Substitutions in an antibody Fv against a DUF2442 protein

The target is a bacterial DUF2442 domain-containing protein: MVYFVVRTEITNISNHGVWLLSNDRELFLSYDDFPWFRDAPVGKILKVEEPTPDHFYWPDLDVDIGIETIEHPERFPLKFK

The starting Fv, with heavy (H:) and light (L:) chains each numbered sequentially: VH: QVQLQQSDAELVKPGASVKISCKASGYTSIISGIHWAKQKPEQGLEWIGYIDFITGEIKYNEKFKGKATLTADKSSSTAYMQLNSLTSEDSAVYFCKRLVLDHWGQGTTLTVSS VL: DIQMTQSPASLSVSVGETVTITCRASENINGYLAWYQQKQGKSPQLLVYAASKLADGVPSRFSGSGSGTQYSLKINSLQSEDFGSYYCQHEYTPAITFGGGTRLEIK

The two are predicted to dock like this:
Amino acid sequence: MVYFVVRTEITNISNHGVWLLSNDRELFLSYDDFPWFRDAPVGKILKVEEPTPDHFYWPDLDVDIGIETIEHPERFPLKFK
Amino acid sequence: QVQLQQSDAELVKPGASVKISCKASGYTSIISGIHWAKQKPEQGLEWIGYIDFITGEIKYNEKFKGKATLTADKSSSTAYMQLNSLTSEDSAVYFCKRLVLDHWGQGTTLTVSS
Amino acid sequence: DIQMTQSPASLSVSVGETVTITCRASENINGYLAWYQQKQGKSPQLLVYAASKLADGVPSRFSGSGSGTQYSLKINSLQSEDFGSYYCQHEYTPAITFGGGTRLEIK
């Protein structure tokens, strides 16, 4: 039974970054802008949720980011401790 | 695992202001937003507003515009809520909550008494 | 803002009974609904998210359902630790709002 259609998935992982599909939009998260993906296990990268529209959560990496950050990383540089 | 640690309980007089903090600790985490909620004794939860640590976006419940001011310090991973012109109606427990699911602060009790 | 109407406001029931709590949203929230349990003096604890997904560690006697504007939390075979307050919350917009709560008490 599906009462909540989640159209959020990782479609590709390359040597340059991660591709995320969200509600018919393809979003690219480069390792330069999102460095926590560079050395993360594939299984953790693949496990993504969209708990509220346009916000994405990776539970096994404990990262939540909004679509504005993904689309405009030059405006919103992230510091990963 | 992120923990949200809120500042200690406050006892204040009417007309004063108070600033409640919510520090995100536990740390490899990236946190986009923090919500604030109010709960009077034996009453329900009431959303106050939200602030995004990354974009700086702030949104308020209309009921709390002018009462609450949300700010954040990215370098210390701390969100703040200032409550102004306090009255007894402001006596409540105030929670911060991460945008994502099961991450609530422990609550900060504010008592406004004459 | 999206209004959440939760019912009933309180219930007095016995251990072993089955309880259903409902929430109605003032507009379609597309399944972006969470259910929380709150014990007196504690922070809310997540039970269900995305309308029907159980949070980690939540017993299978809890279940969520619904779509559109109508959502329910069901507790089968109530246990003594299930008494407390329950809240729904939508997460469809940044202006997250809560239902008025349901107090679940021992009969």

Every structure and outcome here is a computed prediction, with nothing measured in a lab.

The first candidate changes I to H at H:31, S to D at H:32, L to W at H:99 and L to F at H:101. Originally, H:I31 grazes target D64, H:S32 hydrogen-bonds to it, and the leucines meet target H55 and P51. The calculation disfavors the set and finds no reliable pose. An aspartate beside D64 may be repelled, though no substitution is isolated.

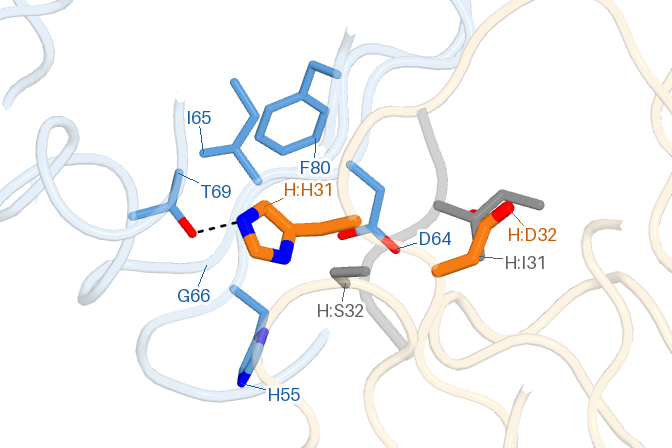
Substitutions at H:31 and H:32 near target D64, with old side chains gray, new ones orange and target residues blue. The close-ups each come from a single predicted structure, whose polar contacts are dashed; a bond that most other predictions lack is treated as absent in the text.

Next come I to N at H:30, I to T at H:31, G to N at L:31 and E to H at L:91. H:I30 nestles against target W36, V63 and F80, H:I31 and L:G31 brush target D64 and F4, and the L:E91 backbone bonds to target T52. Predicted affinity decreases, and the pose is uncertain. Putting a polar residue in the hydrophobic patch at H:30 is a plausible cause.

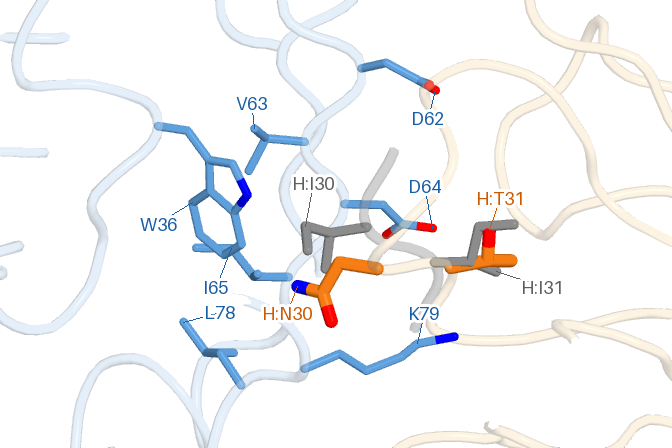
Substitutions at H:30 and H:31 near target W36, V63 and D64.

R to A at H:98 replaces a residue that forms salt bridges with target D62 and D64. This is predicted to be harmful. No dependable pose emerges, but the acidic pair probably needs a positive partner.

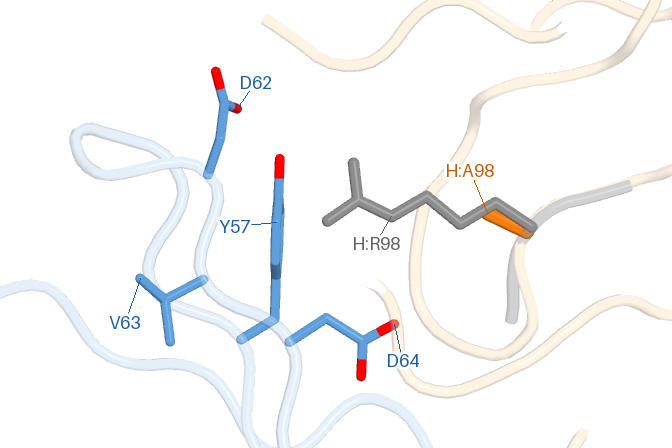
R to A at H:98 beside target D62 and D64.

E to G at L:91 removes the side chain from a residue whose backbone bonds to target T52. The change is predicted to be harmless but no gain, so the starting design remains the incumbent. Glycine only skims target P51, T52 and P53, suggesting that glutamate contributes little overall.

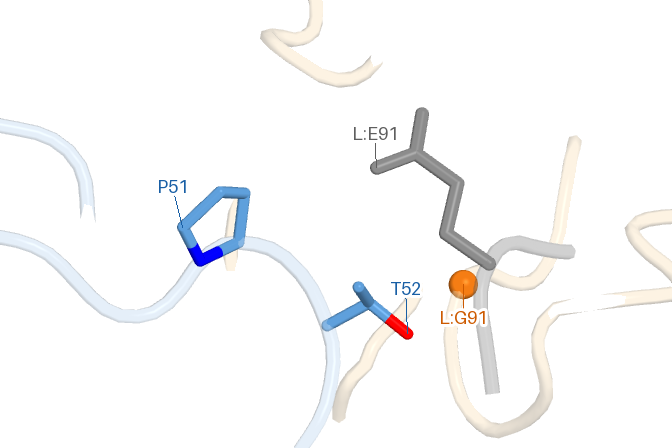
E to G at L:91 beside target P51 and T52.

Another candidate combines S to F at H:29, I to T at H:30 and D to R at H:102. H:S29 bonds to target D62, H:I30 occupies the hydrophobic patch, and H:D102 has no stable contact. The predicted effect is neutral, and the incumbent stays. H:F29 takes over target W36 and V63, H:T30 bonds to the target D64 backbone, and H:T28 reaches target D62, while H:V2 and H:S32 lose contacts. Gains and losses may cancel.

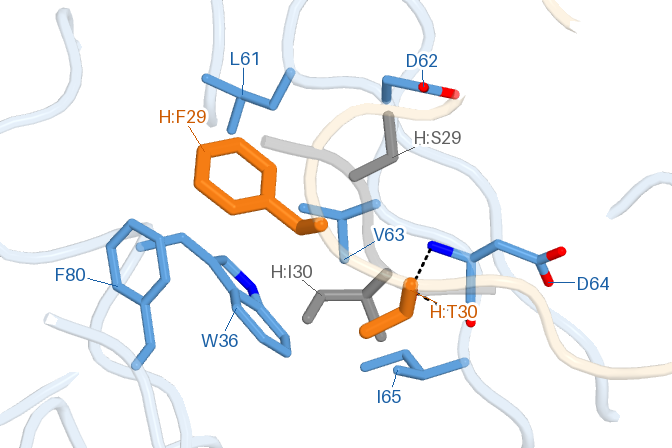
Substitutions at H:29 and H:30 near target W36, V63 and D64.

V to F at H:100 enlarges a side chain resting on target D64. Predicted affinity decreases sharply, leaving no trustworthy pose. There is probably too little room for a ring.

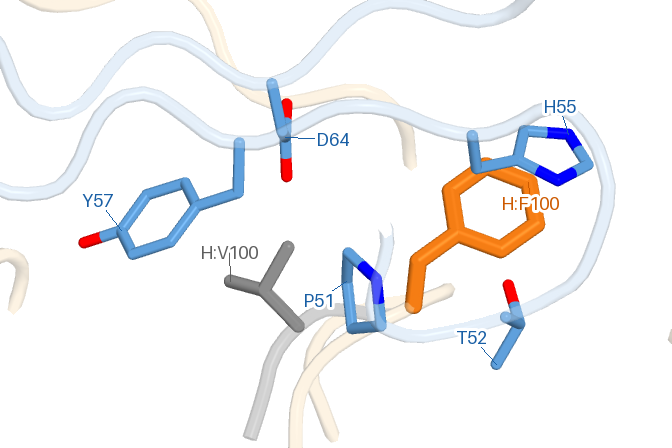
V to F at H:100 near target H55, Y57 and D64.

I to N at H:30 now joins T to I at H:55 and E to Y at L:91. The old residues touch the target's hydrophobic patch, F76 and T52, respectively. The calculation strongly disfavors this candidate and cannot place it reliably. Asparagine at H:30 is again a suspect, but is never tested alone.

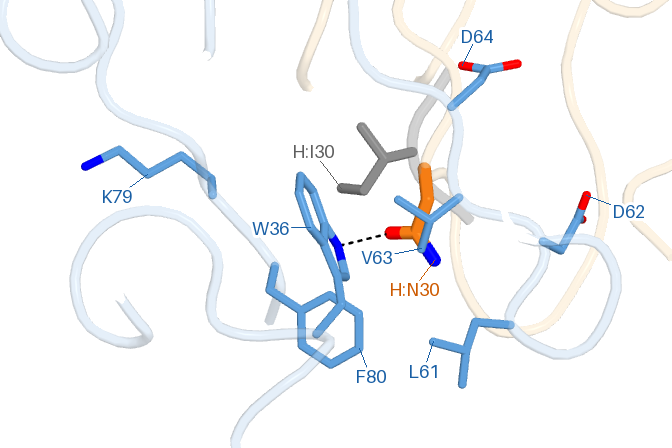
I to N at H:30 near target W36, V63 and F80.

D to N at H:52 neutralizes a residue in only glancing contact with target H55. The predicted effect is strongly negative, with no settled pose. The contacts do not explain this; perhaps the aspartate supports its own loop's shape.

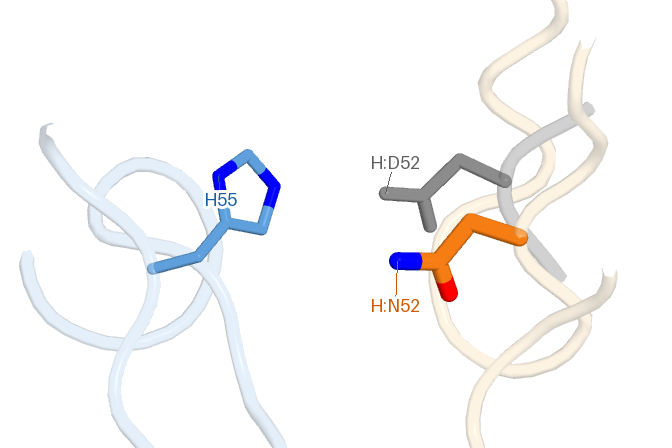
D to N at H:52 near target H55, laid onto the incumbent's pose.

The next set is T to N at H:55, N to H at L:30, Y to R at L:32 and A to V at L:50. H:T55 meets target F76, L:N30 and L:A50 lie by target F4, and L:Y32 covers target P51 through P53. It is predicted to be very harmful, and the pose is unresolved. Aromatic rings stack well on prolines, so losing the tyrosine may contribute.

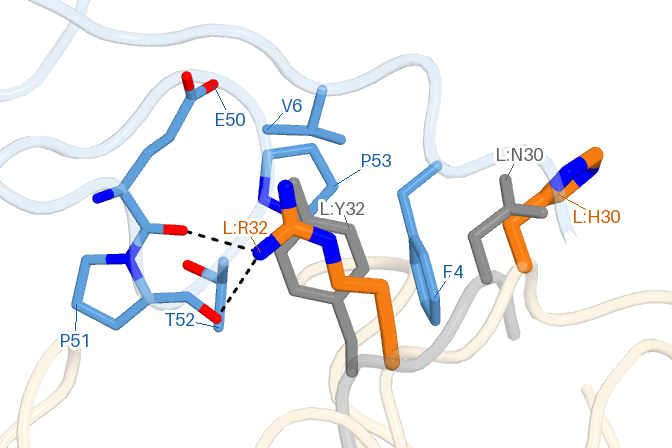
Substitutions at L:30 and L:32 near target F4, P51 and P53.

I to Y at H:31, I to M at H:54, L to R at H:101 and Y to L at L:32 come together. H:I31 grazes target D64, H:I54 lies against target T69, F76 and L78, and the other two share target P51. Predicted affinity decreases greatly. Without a credible pose the cause is unclear, although the L:32 ring is again missing.

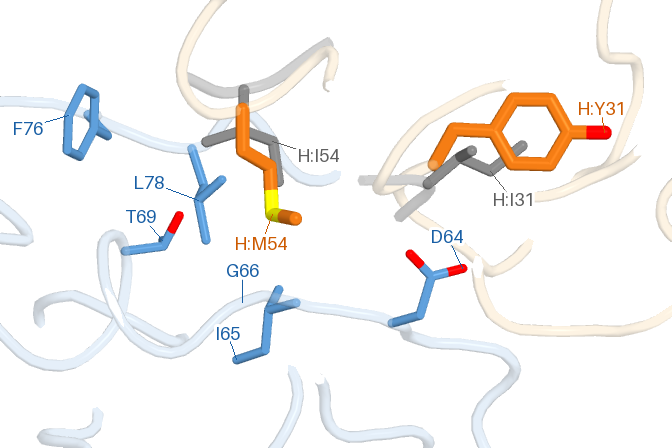
Substitutions at H:31 and H:54 near target D64 and F76, laid onto the incumbent's pose.

A further candidate carries T to I at H:28, D to K at H:52, V to F at H:100 and E to W at L:91. H:T28 has no lasting contact, while the others lie at target H55, D64 and T52. It is heavily disfavored and has no reliable pose, consistent with the single substitutions at H:52 and H:100.

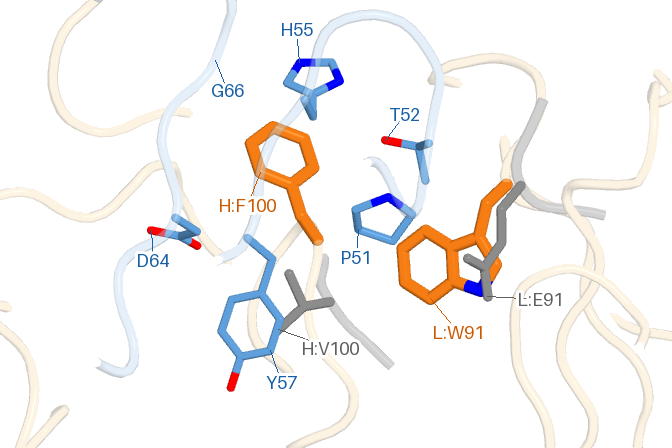
Substitutions at H:100 and L:91 near target T52, H55 and D64.

L to I at H:99, Y to F at L:32 and E to T at L:91 alter residues touching target H55 and the P51 to P53 loop. The predicted effect is positive, and this becomes the incumbent. H:I99 keeps H55 and adds P51, L:F32 still covers the loop, and L:T91 gains a hydrogen bond to the P51 backbone, while H:V100 leaves target D64. A closer fit around P51 is the likely benefit, though no one substitution can claim it.

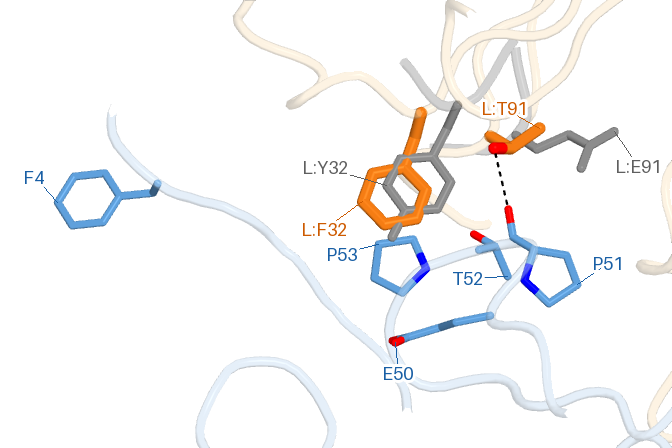
Substitutions at L:32 and L:91 beside target P51, T52 and P53.

On that background, Y to R at L:49 changes a framework residue with no steady target partner. Predicted affinity is about unchanged, so it is not kept. The arginine forms a salt bridge with target E49, which may only repay the cost of shedding water from both charges.

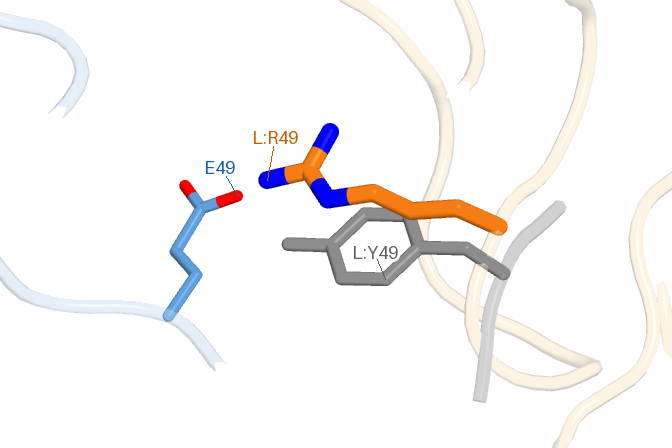
Y to R at L:49 beside target E49.

P to L at L:94 also changes a residue without a persistent contact. It is predicted to be helpful and joins the incumbent. The leucine reaches target H55, and L:F32 gains target R7. The longer nonpolar side chain probably helps by covering more of the histidine ring.

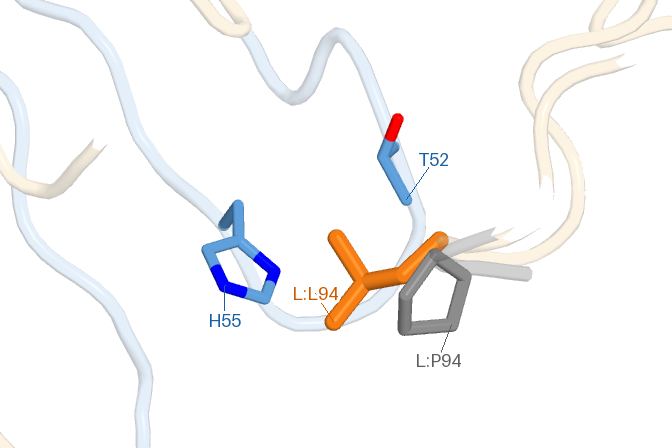
P to L at L:94 near target T52 and H55.

Next are S to K at H:32, I to F at H:54 and F to W at L:32. The old residues engage target D64, the F76 region, and R7 with the proline loop, respectively. The calculation strongly disfavors the combination. H:K32 forms a salt bridge with target E68 but abandons D64, and H:D52 ends up near E68's like charge. H:F54 retains only F76, and although L:W32 covers the loop, L:Y92 loses target P53. The new contacts apparently cannot offset those lost.

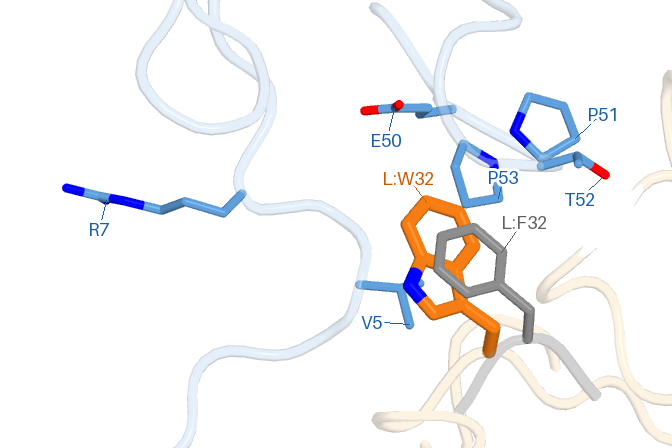
F to W at L:32 near target R7, P51 and P53.

S to M at H:32 alone replaces the serine that holds target D64 through both backbone and side chain. Predicted affinity decreases. Methionine contacts target H55, D64 and I65 but keeps only part of the hydrogen bonding, and H:I30 and H:I54 lose contacts. A small hydroxyl side chain seems to suit this close approach.

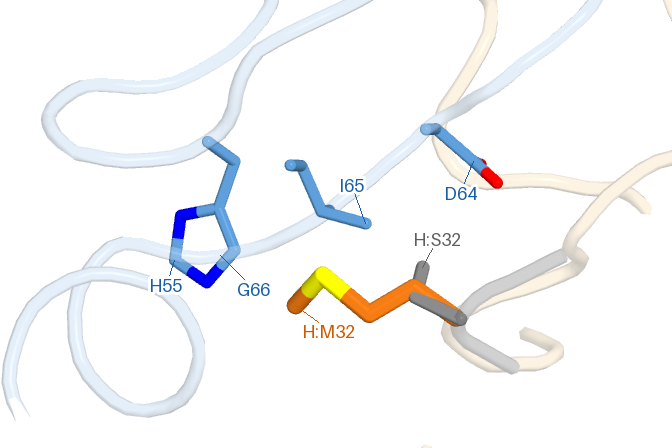
S to M at H:32 near target H55, D64 and I65.

Another set combines T to I at H:28, S to Y at H:29, V to A at H:100 and Y to R at L:49. In the incumbent, H:T28 and L:Y49 brush target K81 and E49, while H:S29 and H:V100 rest on target D62 and Y57. Predicted affinity increases, and all four are kept. H:Y29 lies against target W36 and V63, H:I28 grazes target F80, H:A100 retains Y57, and L:R49 pairs with E49. H:H103 gains a hydrogen bond to Y57 and H:L101 meets target P51, while H:I30 loses its backbone bond to D62. Fuller coverage of the hydrophobic patch may help, but the contributions cannot be separated.

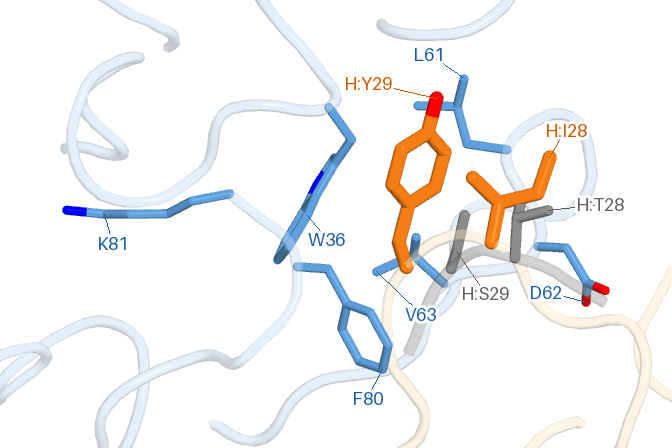
Substitutions at H:28 and H:29 near target W36, V63 and F80.

This incumbent is the best design overall, with predicted affinity far above that of the start: VH: QVQLQQSDAELVKPGASVKISCKASGYIYIISGIHWAKQKPEQGLEWIGYIDFITGEIKYNEKFKGKATLTADKSSSTAYMQLNSLTSEDSAVYFCKRIALDHWGQGTTLTVSS VL: DIQMTQSPASLSVSVGETVTITCRASENINGFLAWYQQKQGKSPQLLVRAASKLADGVPSRFSGSGSGTQYSLKINSLQSEDFGSYYCQHTYTLAITFGGGTRLEIK

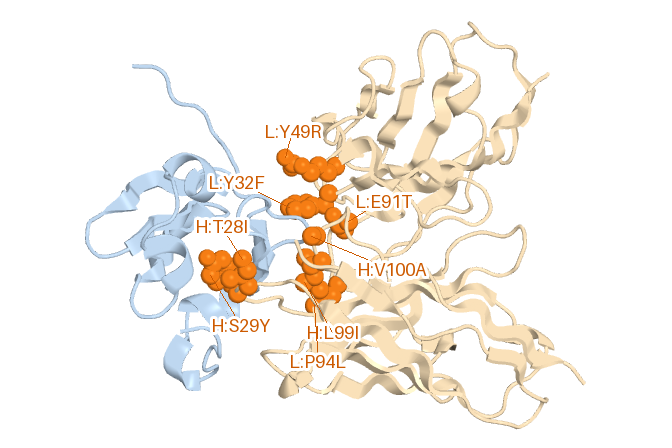
The whole final complex, with the target pale blue, the binder pale orange and side chains that differ from the start as orange spheres.

The predictions favor a binder that holds target D62 and D64 with a positive H:R98 and a small, hydrogen-bonding H:S32. Nearby, they favor aromatic or aliphatic side chains at H:29 and H:30 over target W36, V63 and F80, with H:I54 and H:T55 against target F76. Around target P51 to H55, the preferred design offers a ring at L:32, a small hydrogen-bond donor at L:91 and aliphatic residues at H:99, H:101 and L:94.

The calculation argues against removing the charge at H:52 or H:98, placing a ring at H:100, or enlarging H:32. Asparagine at H:30 and nonaromatic residues at L:32 also look unfavorable, though only combined substitutions support this. A salt bridge from L:49 to target E49 is tolerated but brings no predicted gain by itself.